# Mutational analysis of a minibinder against a Bacillota acylphosphatase

The starting design was a helical minibinder of 70 residues, for which the calculation found no well-defined position on its target, an acylphosphatase from Bacillota. All structures and effects on binding described here came from computation rather than experiment.

Target sequence: MRKRILFYGRVQGVGFRYSSYTEANLIGLTGWVRNLSDGTVEMEVQGTKEKIQQLIENISSQRFISIEYKEEEQIEEIEEEGFEIR

Starting binder sequence: SRRRRAVFRRLREAAREEDVDLAIDRAVVLIVEIEEAAGGDPGEKAYLLRLLVEAFRRVLRRARRRARRQ

Folding the sequences together gives this model.
């Protein structure tokens, strides 16, 4: 499955993108993550439901990251390799 | 130690980072890893944090040079 997720809270300048990149590539998820100008983080992530949940739990456990709210949308899968920071 | 070696590797990687915004993300993760590698030794912690500051100074110096060329 593929999801687009917007993360709200203390999510920029706190290691979010790097933590996402490292864990996603480690567990075999594909997609990308970027900071938006409104202070949110946007992610598209593709893989199994279980691995996507594992990624979000790992990010949420990071000392300086505080996800207060998220918006999720399931979107169409695409052919791609790796997980990038944009 | 394994943790200490990993910290040095990541310090070298952070020092080479061209994107200041991403270097900040790397630095935040490194703070946690430095604390773990120091194992409660405040002298070791201070030493590794000083190396992080020096790595980040290199990132900022390069970014400032780039801005002047534009």
């Amino acid at each position: 499955m593929r999801k687009r997720i917007l993360f709200y809270g203390r999510v920029q300048g706190v290691g979010f993108r790097y933590s996402s990149y490292t864990e996603a590539n480690l567990i075999g998820l594909t997609g990308w993550v970027r900071n938006l100008s409104d202070g949110t983080v946007e992610m598209e992530v593709q893989g199994t439901k279980e691995k996507i949940q594992q990624l979000i739990e790992n990010i949420s456990s990071q000392r300086f990251i505080s996800i207060e709210y998220k918006e999720e949308e399931q979107i169409e899968e695409i052919e791609e390799e790796g997980f990038e920071i944009r | 130690s394994r943790r200490r070696r990993a910290v040095f590797r990541r310090l070298r990687e952070a020092a080479r980072e061209e994107d200041v915004d991403l270097a900040i993300d790397r630095a935040v993760v490194l703070i946690v890893e430095i604390e773990e590698a120091a194992g409660g030794d405040p002298g070791e912690k201070a030493y590794l944090l000083r190396l992080l500051v020096e790595a980040f100074r290199r990132v900022l110096r390069r970014a400032r040079r780039r801005a002047r060329r534009q």

Each design was made by mutating the incumbent, the best binder up to that point.

## 1. F8A, E13D and R26I

The first design combined F8A and E13D in helix 1 with R26I in helix 2, where the original residues had no assignable contacts. The calculation favored it, and it became the incumbent. The binder now took a definite position, with I26 against target Y18, while A8 and D13 made no lasting contact. A nonpolar side chain beside the tyrosine ring plausibly helped, although the three mutations were not tested separately.

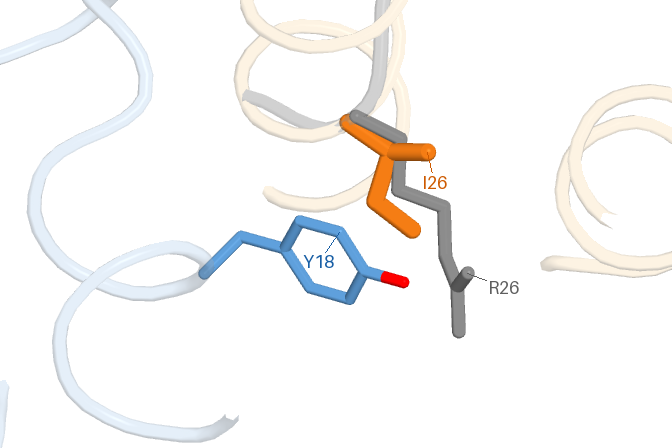
R26I beside target Y18, with the old side chain in gray, the new one in orange and the target in blue. Each close-up shows one of several predicted models, with close polar atoms joined by dashes; some don't hold up in repeat predictions, and the text doesn't count them.

## 2. V28M and E35K

In helix 2, V28M lengthened a valine that rested on target V14 and F64, and E35K reversed the charge of a glutamate paired with target R63. The pair was strongly disfavored, and the binder could no longer be placed reliably. Repulsion between lysine and arginine, crowding by methionine, or both could have been responsible.

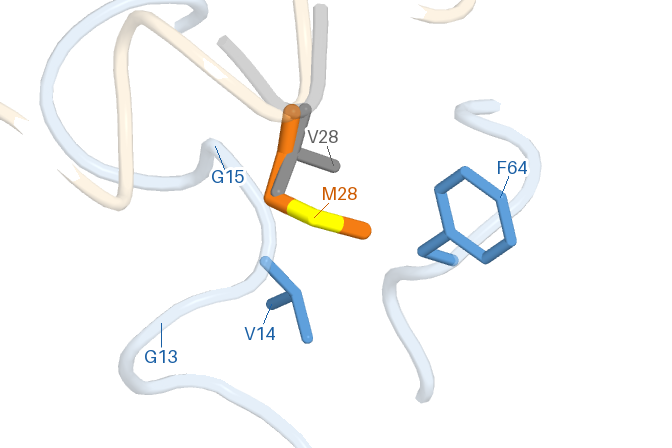
V28M with target G13, V14, G15 and F64.

## 3. L22P, D25Y and V29A

L22P, D25Y and V29A all fell in helix 2. L22 had touched target I85 and V29 target Y18, while D25 had hydrogen-bonded to the backbone of target G15 and formed a salt bridge with target R17. The calculation disfavored this design heavily and gave it no settled orientation. Proline may have distorted the helix, but the other mutations also removed interacting groups.

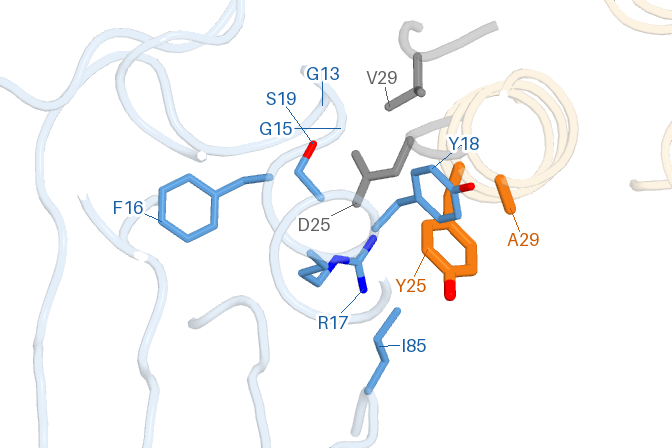
D25Y and V29A with target G13, G15 to S19, and I85.

## 4. D25F

D25F alone put an aromatic ring in place of the carboxylate that engaged target G15 and R17. It was disfavored by a wide margin, and no dependable complex emerged. Phenylalanine is bulky and offers neither a charge nor a conventional hydrogen-bond acceptor, which probably made it a poor match for this polar site.

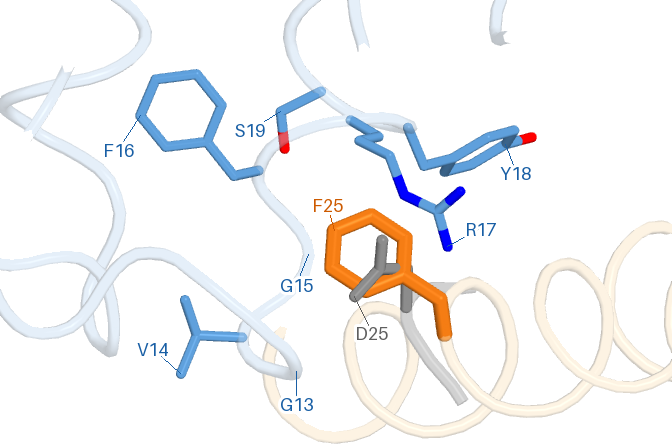
D25F laid onto the earlier design's pose, with target G13 to S19.

## 5. D25T

D25T replaced the same aspartate, the partner of target G15 and R17, with a small polar residue. The calculation strongly disfavored it, leaving the binder's position unresolved. Bulk was therefore unlikely to be the whole problem at this site, since a neutral hydroxyl apparently could not stand in for the carboxylate either.

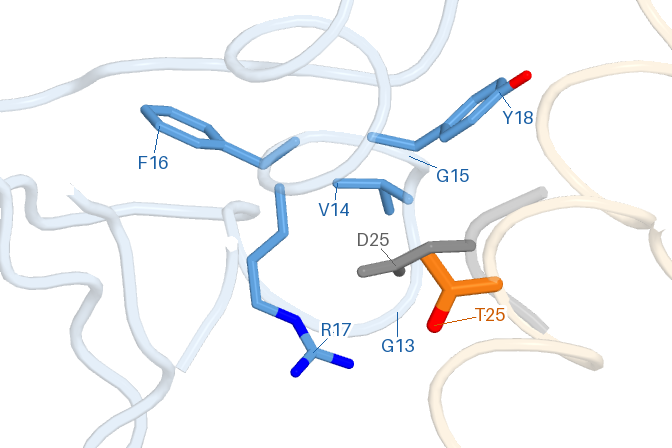
D25T superimposed on the earlier design's pose, with target G13 to Y18.

## 6. R10F, I26R and V28F

R10F changed a helix 1 residue that grazed target Y18, I26R restored arginine where isoleucine lay against that ring, and V28F enlarged the residue on target V14 and F64. The calculation was essentially indifferent, and the incumbent was kept.

F10 had no persistent contact, R26 both touched and hydrogen-bonded to target Y18, and F28 reached target G13 as well as V14 and F64. The salt bridge to target R17 passed from binder D21's neighbor on the helix face, D25, to D21 itself, and nearby backbone hydrogen bonds were rearranged. Positions 26 and 28 thus accepted larger residues in this combination, though gains and losses may have cancelled.

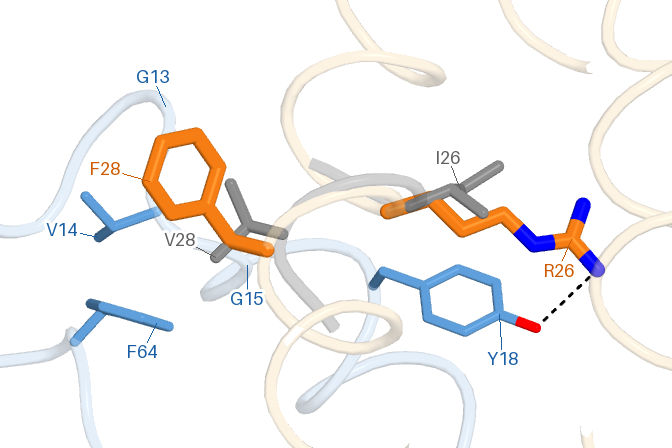
V28F and I26R with target G13, V14, G15, Y18 and F64.

## 7. L22M, I24F and V28A

L22M altered the contact with target I85, I24F enlarged a residue that only brushed target G13, and V28A trimmed the side chain on target V14 and F64. This design was disfavored, and its placement was uncertain. Alanine may have covered the hydrophobic patch less well than valine or phenylalanine, but its effect could not be separated from the others.

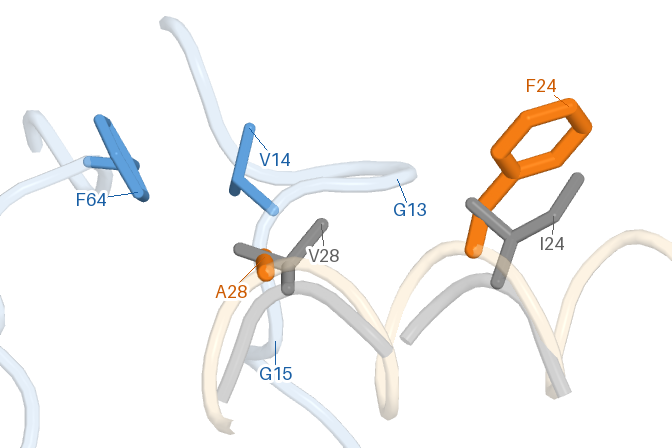
V28A and I24F with target G13, V14, G15 and F64.

## 8. V29W, V32Y and E35Y

V29W, V32Y and E35Y introduced aromatic residues along helix 2. V29 had lain against target Y18, V32 against target R63 and F64, and E35 had paired with that same arginine. The result was sharply disfavored, with no clear binding mode. The rings may have been too large for the space the valines filled, and tyrosine could not supply the glutamate's charge.

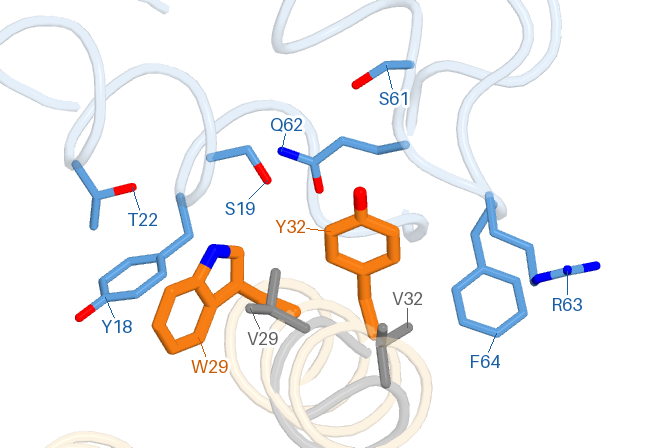
V32Y and V29W with target Y18, S19, T22 and S61 to F64.

## 9. R10T and E18P

R10T shortened the arginine that skimmed target Y18, and E18P placed proline in a binder loop with no regular target contact. The calculation strongly favored this design, which became the incumbent.

T10 now rested on target Y18, and binder D13 gained both packing and a hydrogen bond there. Binder D21 exchanged its backbone hydrogen bond to target R17 for a salt bridge, while P18 stayed out of the interface. Threonine may have let helix 1 approach the tyrosine, and proline may have stiffened the loop, but neither was tested alone.

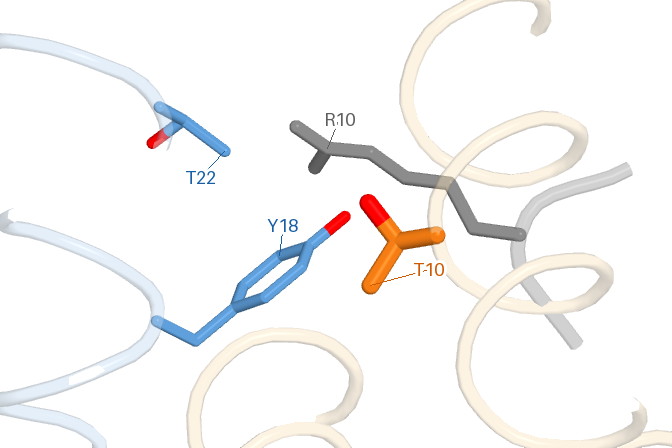
R10T with target Y18 and T22.

## 10. A14L

A14L enlarged a helix 1 alanine that had no consistent contact with the target. The mutation was favored and carried forward. L14 also lay outside the interface, although binder D21 regained its backbone hydrogen bond to target R17. Direct contacts did not explain the gain; better packing within the binder was one possibility.

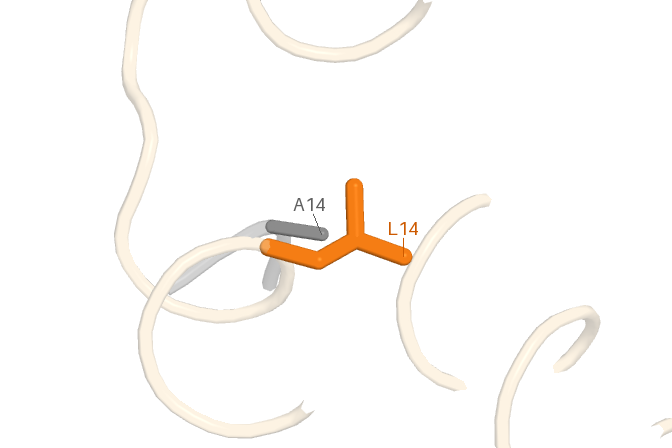
A14L, with no target residue near enough to be drawn.

## 11. I26Q

I26Q substituted a polar amide for the isoleucine lying against target Y18. The calculation disfavored it severely. Q26 still touched the tyrosine, but binder T10 and D13 lost their contacts with it, suggesting that position 26 helped seat helix 1 around the ring. Polarity alone was an incomplete explanation, because arginine had been tolerated in design 6, before those helix 1 contacts formed.

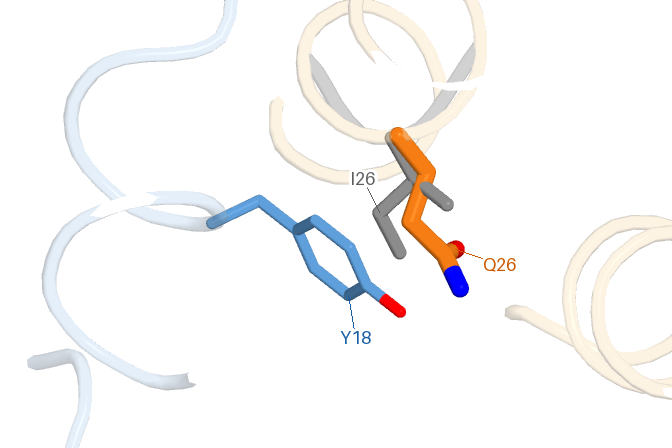
I26Q beside target Y18.

## 12. D25N

In the incumbent, D25 hydrogen-bonded to the backbone of target G13, V14 and G15 and formed a salt bridge with target R17. D25N removed its charge while nearly preserving its shape. The design was strongly disfavored and lost its defined position. This pointed to a need for the carboxylate itself, probably because the loop's backbone amides and the nearby arginine formed a site suited to an anion.

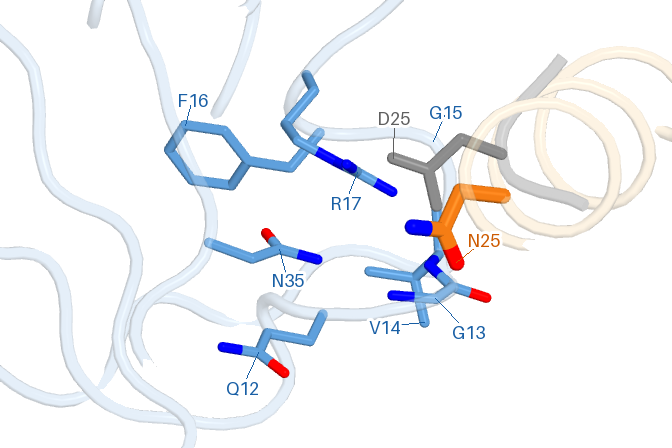
D25N laid onto the earlier design's pose, with target Q12 to R17 and N35.

## 13. T10Y and D25S

T10Y enlarged the threonine on target Y18, and D25S shortened the aspartate held by target G13 to G15 and R17. Together they were heavily disfavored, although a complex was still predicted.

Y10 touched target Y18 and T22, and binder V28 gained target G15. S25 hydrogen-bonded to the backbone of target Y18 in place of the aspartate's interactions, while binder D21 lost its backbone hydrogen bond to target R17 and L22 its packing there. Given the other results at position 25, serine was the likelier cause.

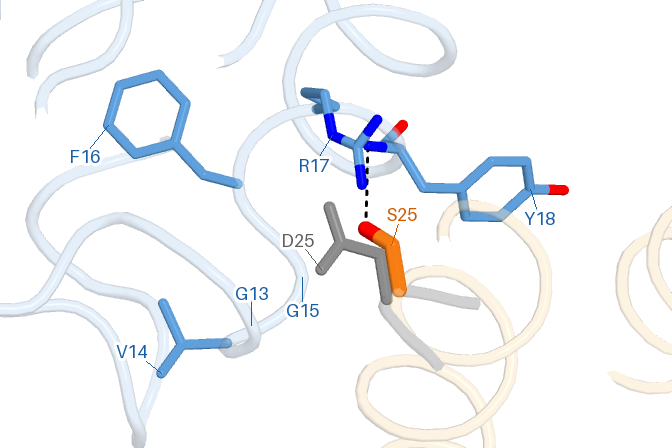
D25S with target G13 to Y18.

## 14. G43A

G43A added a methyl group in helix 3, at a position with no sustained target contact. It was neither favored nor disfavored, and the incumbent stood. A43 likewise stayed clear of the target, and alanine's greater helix propensity brought no evident benefit.

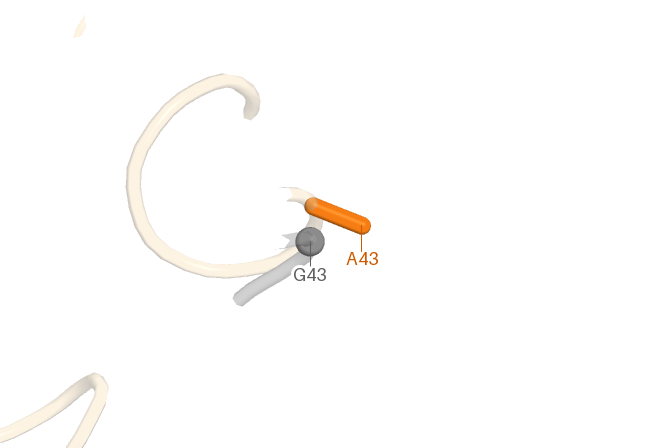
G43A, with no target residue within drawing distance.

## 15. D25N and E35R

D25N neutralized the aspartate engaging target G13 to G15 and R17, while E35R put a positive charge where glutamate had paired with target R63. The calculation strongly disfavored the combination and could not place it with confidence. Since D25N alone had done the same, any further cost of opposing two arginines remained unknown.

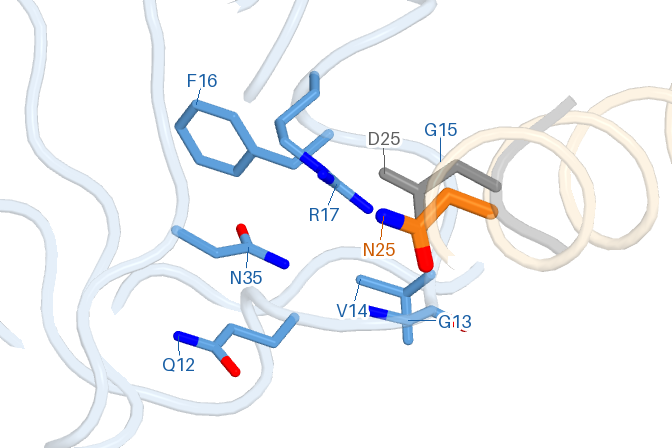
D25N superimposed on the earlier design's pose, with target Q12 to R17 and N35.

## 16. I26V and Y47R

I26V removed one carbon from the side chain on target Y18, and Y47R changed a helix 3 residue outside the interface. The outcome was about level with the incumbent, so neither was adopted. V26 kept the tyrosine contact and R47 found no stable partner on the target, suggesting that a smaller branched residue sufficed at position 26.

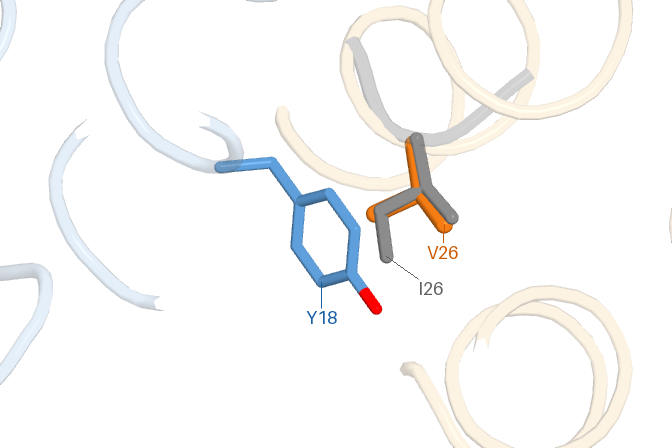
I26V beside target Y18.

## The resulting binder and the target's preferences

Design 10 was the best overall, carrying F8A, R10T, E13D, A14L, E18P and R26I. The calculation favored it greatly over the start and predicted its interface with confidence.

Final binder sequence: SRRRRAVARTLRDLAREPDVDLAIDIAVVLIVEIEEAAGGDPGEKAYLLRLLVEAFRRVLRRARRRARRQ

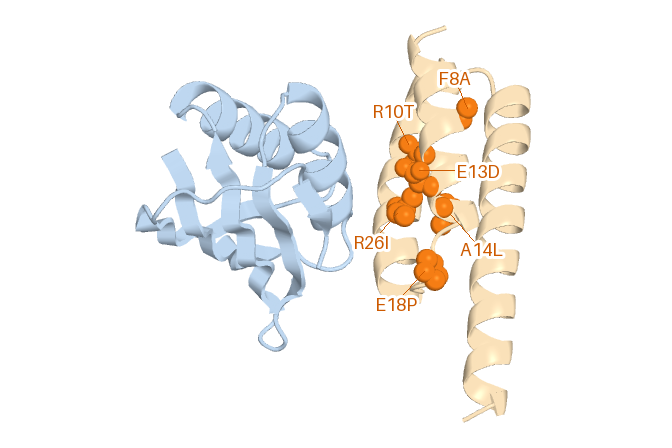
The whole final complex, with the target in pale blue, the binder in pale orange and side chains that differ from the start as orange spheres.

The predictions favored an interface carried by binder helix 2 and centered on aspartate at position 25, which met the backbone of target G13 to G15 and the charge of R17. Binder D21 and E35 supplied flanking negative charges for target R17 and R63. Nonpolar residues filled the rest: L22 on target R17 and I85, V28 on target V14 and F64, V29 on target G15 and Y18, and V32 on target F64. None of these supporting positions was mutated alone, so their requirements were less certain.

Around target Y18, the predictions favored a branched hydrophobic residue at binder position 26, isoleucine or apparently valine, joined by T10 and D13 from helix 1. They argued against replacing D25, even with asparagine, and against glutamine at position 26. More tentatively, they disfavored proline within helix 2, alanine or methionine at 28, large aromatics at 29 and 32, and a positive charge at 35.